Target, a helix-turn-helix domain-containing protein from Actinomycetes: MTTTSDHVELVNELVRVLETRILDPLEILLASDELLGPIRARLRVEAEVWAAQLLGPDRRRATLTAVRIIAVLFPGDGPFDPPASWWRTALGRAVARTAGHPAVAAVSYSTAGAMLGITRQGVADLIKRGKLDRHSDGGVTTSSIRDRLNRLESARGTARHDHR

Starting design, a 63-residue minibinder: MYTEKQKKVIELLDKLAKGIVVSDKEEEELKKSPNFLQDYIRLVSKRFLKAFKKFVKDVKKLK

Predicted structure:
């Protein structure tokens, strides 16, 4: 389920990231902001499209949008490895619900907590209750984190639909 | 460097991102690749960086 507030929050996050990771470096490299106006305007339009895709019902499209955004805005030669705080941003939440952690099969309990918006102890409790899966090599499987987030999102939509 | 299997997976992901329909068999083949999302991220990152550098160079020539 998506609210107008969720969409606006995600668009604002995407615009902020585009400013810091694309436009600011481009201004420095060109020693001018003269050409950036039209580019900025178009990227604001694209951010609206990306947010709609990330929050929309086509979950395959949402996942592919998430990983393309990561590829462009968080480039690197190594596996995608953001700080835990990133998972608590609007974009981080959207990525967690779509692609999950795209780089690894398992994450620490701490990272799992950040992705789920709960404490490390909360992660341990969910594992004990069979709501998350431990990986055989340690940690929490990223597939179970994604499935948990998707189930919680579906339950929110179903409950809201039922009350209307 | 990507193997031929990895290149096929990346091609399928590009089709899906563009909205091109892929067969059920192609989709099942995609699911068999254990790191396909990270591989796709790496490929698109390198493509973007190359394009970004070329764009900056080309714009500087216009000034």
């Amino acid at each position: 389920m998506t609210t107008t507030s969720d969409h606006v929050e995600l668009v604002n996050e995407l615009v902020r990231v585009l400013e810091t990771r694309i436009l600011d470096p481009l201004e420095i490299l060109l020693a001018s902001d003269e050409l950036l106006g039209p580019i900025r305007a178009r990227l604001r339009v694209e951010a609206e499209v990306w947010a709609a895709q990330l929050l929309g019902p086509d979950r395959r499209r949402a996942t592919l949008t998430a990983v393309r955004i990561i590829a462009v805005l968080f480039p690197g030669d190594g596996p995608f490895d953001p700080p835990a705080s990133w998972w608590r941003t609007a974009l981080g939440r959207a990525v967690a619900r779509t692609a999950g952690h795209p780089a690894v099969a398992a994450v620490s309990y701490s990272t799992a907590g950040a992705m789920l918006g709960i404490t490390r102890q909360g992660v341990a409790d969910l594992i004990k209750r069979g709501k998350l899966d431990r990986h055989s090599d340690g940690g929490v499987t990223t597939s179970s984190i994604r499935d948990r987030l998707n189930r919680l999102e579906s339950a929110r939509g179903t409950a809201r639909h039922d009350h209307r | 460097m990507y193997t031929e299997k990895q290149k096929k997976v990346i091609e399928l992901l590009d089709k899906l991102a563009k909205g091109i329909v892929v067969s059920d068999k192609e989709e099942e083949e995609l699911k068999k690749s254990p790191n396909f999302l990270q591989d796709y991220i790496r490929l698109v990152s390198k493509r973007f960086l190359k394009a970004f550098k070329k764009f900056v160079k080309d714009v500087k020539k216009l000034k």

The site was a largely nonpolar surface formed by several target helices and neighboring loops, with the binder's third helix lying along it. Near the start of that helix, Leu37, Tyr40 and Ile41 gathered around the target's Val67, while Gln38 reached a target loop at Phe80. In the middle, Val44 and Ser45 met the target's Ala71. Farther along, Phe48, Phe52, Phe55, Val56 and Val59 covered a hydrophobic stretch that included the target's Ile22, Leu26, Leu29 and Leu30. Leu16 and Glu27, from the binder's first and second helices, sat against the target's Arg60.

Every structure and outcome here reflects how a prediction model saw the interface, and none was measured at the bench. Each mutant was built on and compared with the best design so far, called the template.

The first mutant, F48N, came out far behind in the prediction. In the template, Phe48 of the third helix rested against the target's Ile22 and Val72. With asparagine there, the binder could no longer be placed reliably on the target. A short, polar amide was probably a poor substitute for an aromatic ring among those aliphatic side chains.

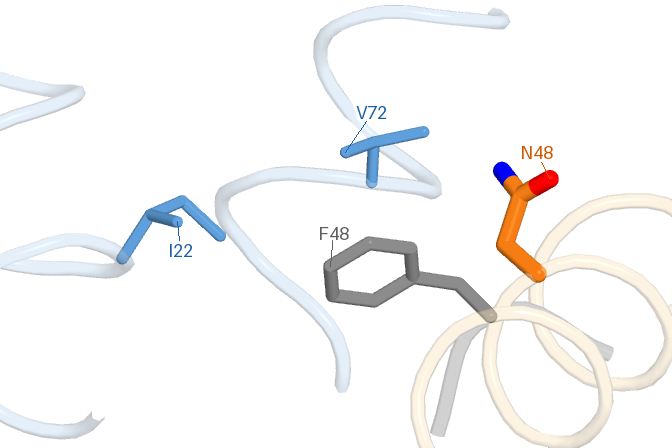
F48N beside the target's Ile22 and Val72, with the old side chain in gray, the new one in orange and target residues in blue. These views use one predicted model apiece and draw its polar contacts as dashes; only those that persist from model to model count as bonds in the text.

L13A/F48W finished behind the template. Leu13, in the binder's first helix, had only grazed the target's Leu64, and alanine shortened it while tryptophan enlarged the ring facing Ile22 and Val72. The mutant's position on the target was uncertain, so its new contacts could not be read. The indole may have been too bulky, but either swap could have caused the loss.

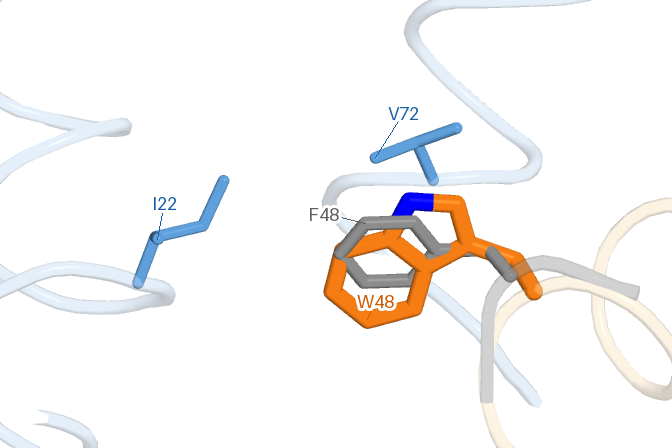
F48W with the target's Ile22 and Val72.

With D14T/Q38F, the prediction fell far behind. Asp14 of the first helix had made only glancing contact with the target's Arg68. Gln38 had done more, lying against the target's Pro79 and Ala103 and hydrogen bonding to the backbone of Phe80. No dependable arrangement emerged for the mutant. A phenyl ring cannot make that hydrogen bond, which put suspicion on Q38F, although this pair did not separate the swaps.

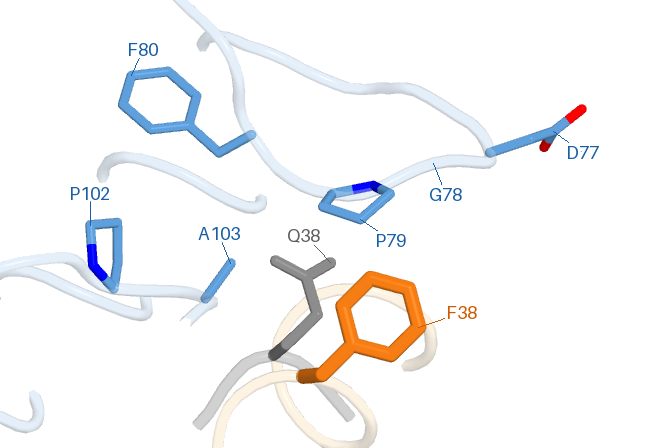
Q38F among the target's Pro79, Phe80, Pro102 and Ala103.

F52W also landed far behind. Phe52, one turn beyond Phe48, had leaned on the target's Leu26 and Leu29, and the tryptophan version had no clear placement. Both side chains are aromatic and hydrophobic, so the likelier difficulty was the size or shape of the indole, or its polar NH, against those leucines.

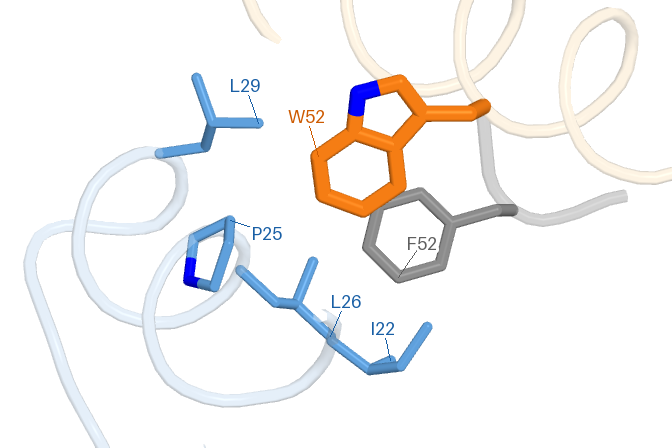
F52W near the target's Ile22, Pro25, Leu26 and Leu29.

Q38F on its own trailed the template by a wide margin. Once more the modelled complex was unreliable, showing that this swap was enough to do the damage without D14T. A backbone group in a loop needs a polar partner when it is covered, and the target's Phe80 had presumably found a suitable one in the glutamine amide.

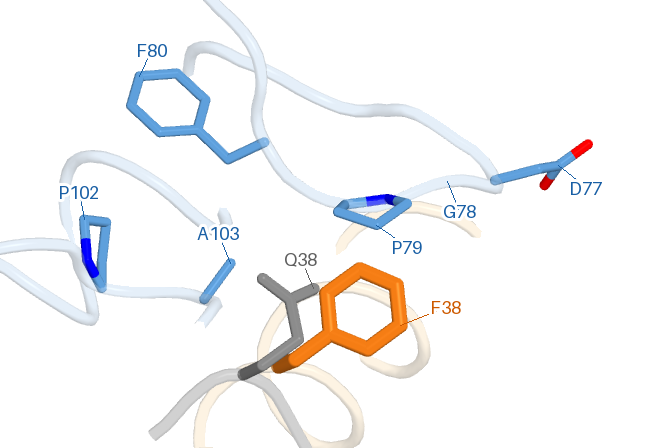
Q38F beside the target loop from Asp77 to Phe80, along with Pro102 and Ala103.

The prediction put F48Y behind. Tyrosine kept the ring that had contacted the target's Ile22 and Val72 and added only a hydroxyl, yet the binder's placement became doubtful. That hydroxyl may have been crowded, or stripped of water without gaining a partner on the nonpolar patch.

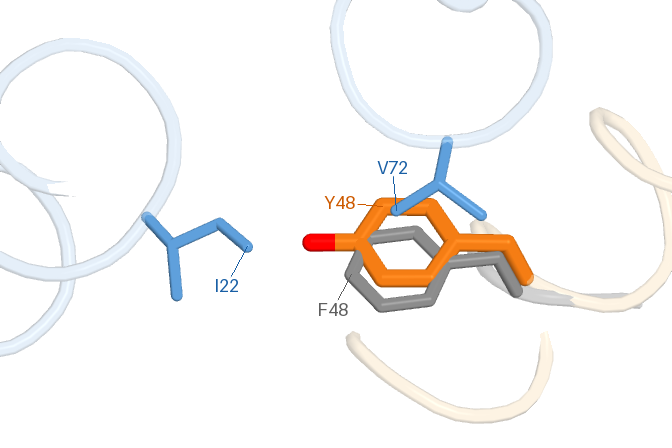
F48Y facing the target's Ile22 and Val72.

Q38W came out behind, though by less than Q38F had. There was no trustworthy structure to show what replaced glutamine's contacts with the target's Pro79, Phe80 and Ala103. Since the larger ring cost less, bulk alone was an unlikely explanation. Both results fitted a preference for glutamine's flexible, hydrogen-bonding side chain.

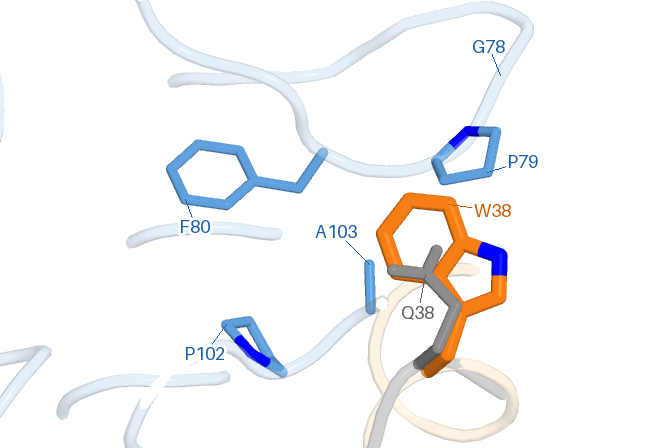
Q38W with the target's Gly78, Pro79, Phe80, Pro102 and Ala103.

L49Q came out ahead in the prediction and became the template. Leu49 lay on the third helix but had no consistent contact with the target, whereas Gln49 just brushed the target's Pro75. So light a touch hardly explained the gain. A polar side chain may simply have suited this position at the edge of the interface better than a hydrophobic one with no target surface to cover.

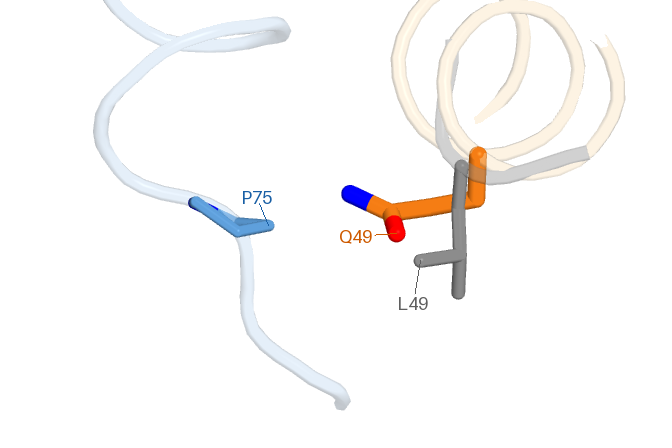
L49Q next to the target's Pro75.

V44M/Q49L dropped behind the new template. Val44 had sat firmly against the target's Ala71, but the longer methionine only skimmed it. Restoring Leu49 also gave up the light contact with the target's Pro75 and undid the previous swap. Compact valine seemed the closer fit over Ala71, although the reversal at position 49 could have accounted for the loss by itself.

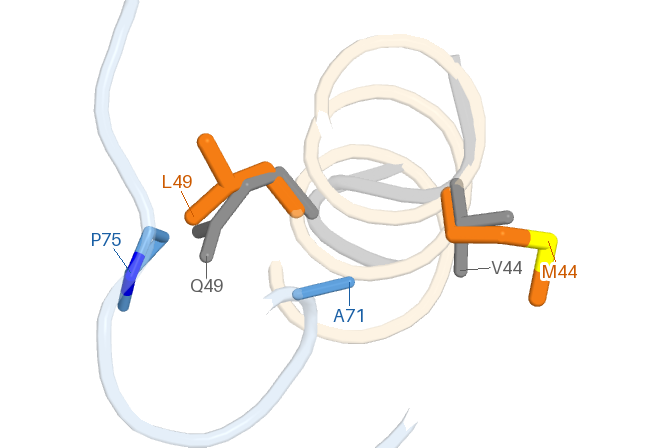
V44M/Q49L with the target's Ala71 and Pro75.

I10L/Q49I likewise ended up behind. Position 10, in the first helix, made no lasting target contact as either isoleucine or leucine, and Ile49 lost glutamine's brush with Pro75. Elsewhere, the hydrogen bond from the binder's Tyr40 to the target's Arg68 disappeared. The result was consistent with a polar preference at position 49, but it did not isolate that swap.

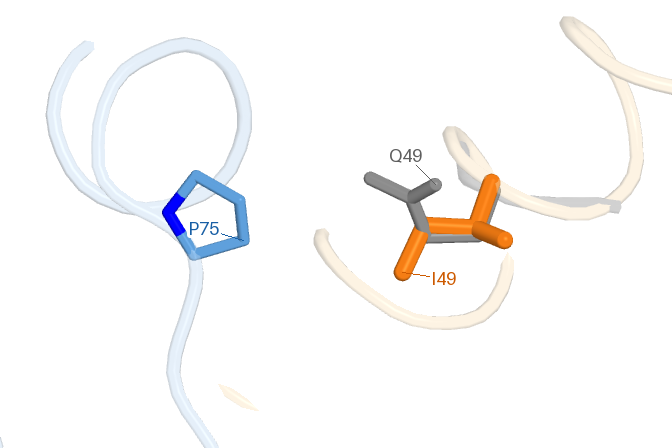
Q49I beside the target's Pro75.

F55G left the design far behind in the prediction. Phe55, toward the end of the third helix, had pressed against the target's Leu26, and without it no convincing complex was found. Glycine removes the whole side chain and also tends to destabilize helices, so both lost hydrophobic contact and a looser helix were plausible causes.

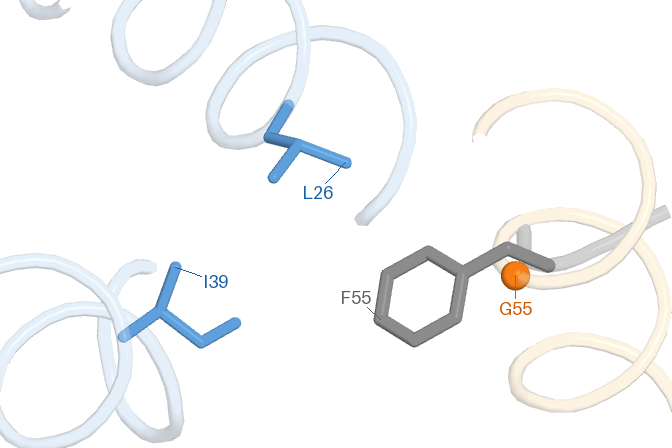
F55G laid onto the earlier design's pose, with the target's Leu26 and Ile39.

I10L alone came out about level with the template and was not carried forward. Neither isomer held a steady contact with the target. This pointed to Q49I as the likelier cause of the loss in I10L/Q49I, and strengthened the case for glutamine at position 49.

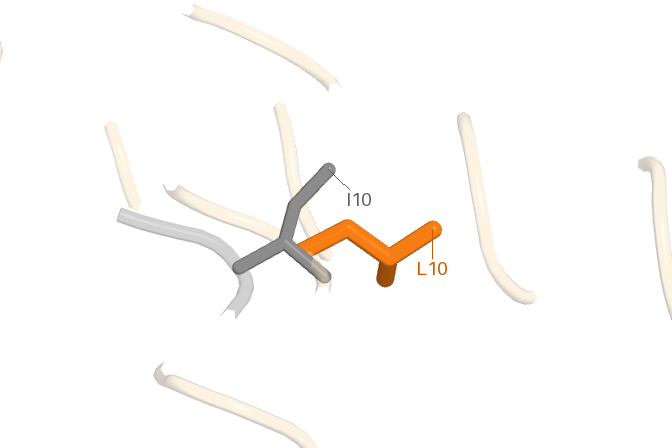
I10L, with no target residue close enough to be drawn.

S45V fell a long way behind. Ser45, in the middle of the third helix, had nestled against the target's Ala71 and hydrogen bonded to its backbone. The valine mutant could not be positioned with any certainty. Valine has no hydroxyl and adds a branch close to the main chain, so it probably both removed the bond and crowded a place where the two proteins ran close together.

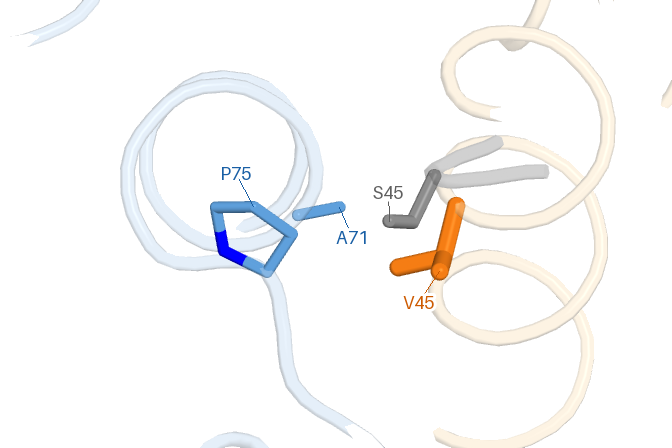
S45V near the target's Ala71 and Pro75.

F48Y, now tried on the Gln49 template, came out far behind. As before, a defined contact with the target's Ile22 and Val72 gave way to an uncertain complex. Tyrosine had now lost in two backgrounds, and together with the asparagine and tryptophan mutants this suggested that the patch suited a wholly nonpolar ring of phenylalanine's size.

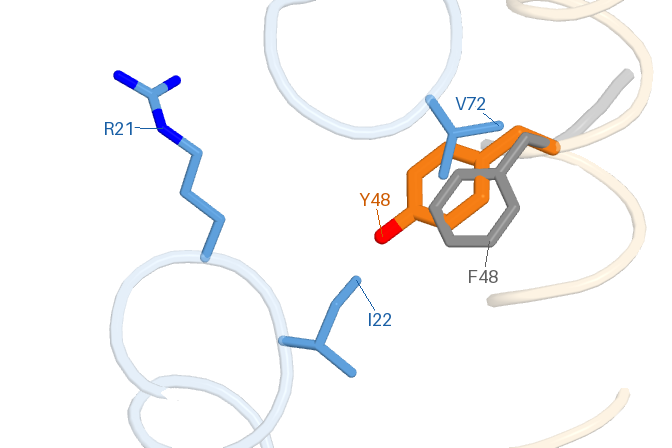
F48Y with the target's Arg21, Ile22 and Val72.

D14S/E27F moved far ahead in the prediction and took over as the template. Asp14 had no stable target contact in the previous template, while Ser14 lightly touched the target's Arg42. In the second helix, Glu27's salt bridge to the target's Arg60 was replaced by a phenyl ring lying against Arg60 and Leu64.

The changes spread beyond the swapped residues. The binder's first helix gained a foothold, with Gln6 hydrogen bonding to the backbone of the target's Glu34 and resting on Pro38, and Val9 meeting the target's Leu35. In exchange, the binder's Tyr40 no longer packed against Arg68, and the target's Leu29 lost both its contact with Phe52 and its backbone hydrogen bond with Lys60. The newly engaged first helix was a plausible source of the gain, but this mutant alone could not say which swap brought it about.

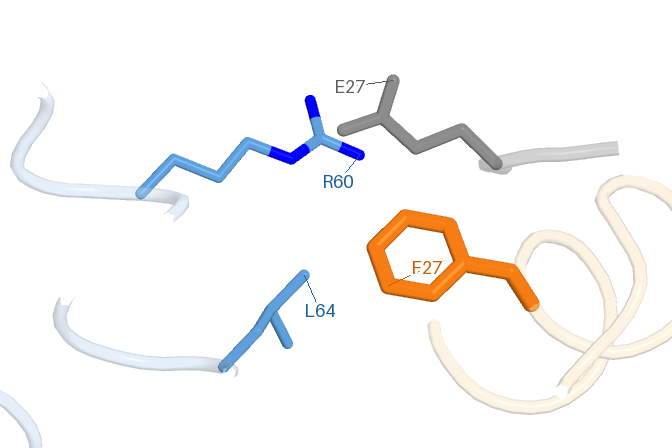
E27F with the target's Arg60 and Leu64, the old binder laid onto the new pose.

V22I came out far behind. Val22, in the loop between the binder's first two helices, had made no regular contact with the target, whereas Ile22 hydrogen bonded through its backbone to the target's Arg60. The binder's Asp24 gained a salt bridge to that same arginine, and its Leu16 and Tyr40 settled against the target's Leu64 and Arg68, respectively. However, Gln6 and Val9 lost their hold on Glu34, Pro38 and Leu35. The slightly larger side chain appeared to shift the binder toward Arg60, where the added contacts did not make up for those surrendered.

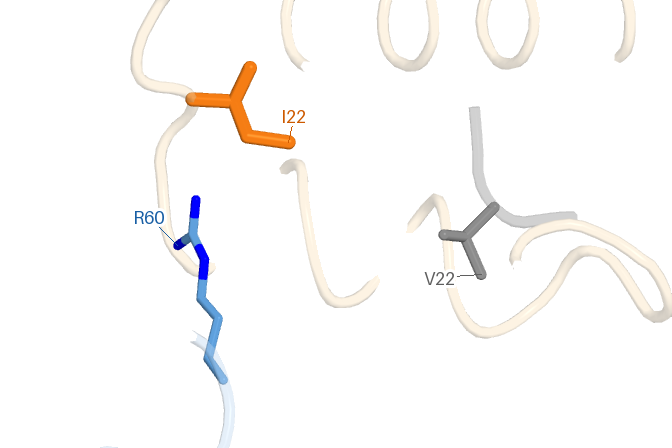
V22I with the target's Arg60, the old binder laid onto the new pose.

F27E pulled ahead in the prediction and was kept. It gave up the ring's contacts with the target's Arg60 and Leu64 and restored the salt bridge to Arg60, while the binder's Leu37 picked up a contact with the target's Ala99. A carboxylate seemed the better partner for that positively charged side chain. The reversal also isolated D14S, now the only difference from the earlier L49Q template, so the large gain belonged to the serine. Its faint contact with Arg42 did not explain so much, and an indirect effect on how the first helix sat was more likely.

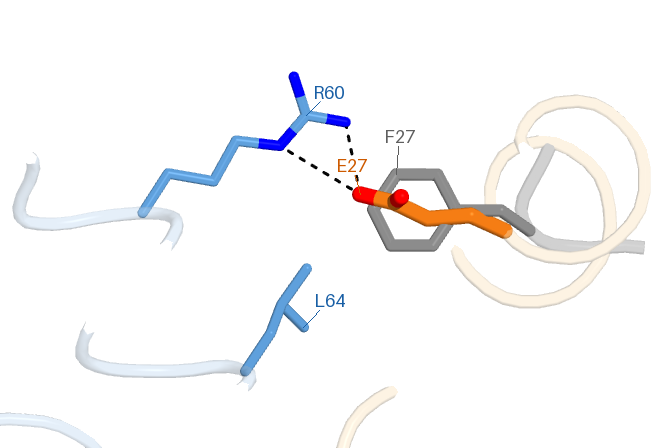
F27E beside the target's Arg60 and Leu64.

That mutant was the best design overall. It differed from the start only by D14S/L49Q, came out far ahead of it, and had a confidently predicted interface.

Final design: MYTEKQKKVIELLSKLAKGIVVSDKEEEELKKSPNFLQDYIRLVSKRFQKAFKKFVKDVKKLK

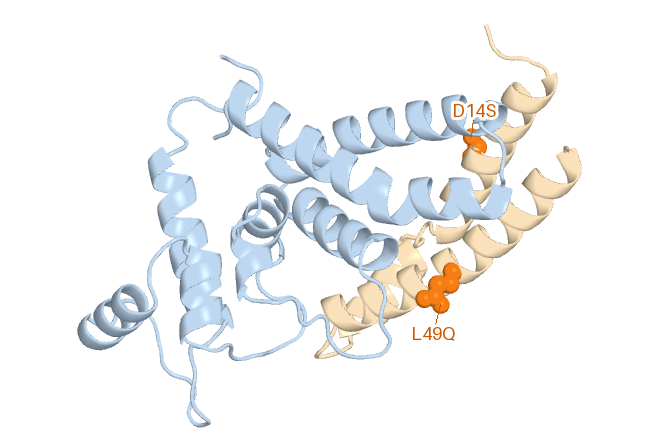
The whole final complex, with the target in pale blue, the binder in pale orange and the side chains changed by D14S/L49Q as orange spheres.

Against this target, the predictions favored a long helix with a closely fitted hydrophobic face. The binder's Leu37, Tyr40 and Ile41 surrounded the target's Val67, Val44 covered Ala71, and Val56 and Val59 met Leu29 and Leu30, though none of these was tested alone. The evidence was strongest for phenylalanine at binder positions 48, 52 and 55, over the target's Ile22, Val72, Leu26 and Ile39. Within that face, the predictions also favored polar side chains able to bond to the target's backbone: glutamine at 38 for Phe80 and a small serine at 45 for Ala71.

Around this core, they favored glutamate at binder position 27 opposite Arg60, glutamine at the peripheral position 49, and serine at 14. With Ser14, the binder's Gln6, Val9, Ile10 and Leu13 lay along the target helix from Glu34 to Arg42. They disfavored aromatic rings at 38, valine at 45, aliphatic residues at 49, and the polar, larger or absent side chains tried in place of the phenylalanines. They also disfavored isoleucine at 22, which gained contacts near Arg60 while losing the foothold at the start of the first helix.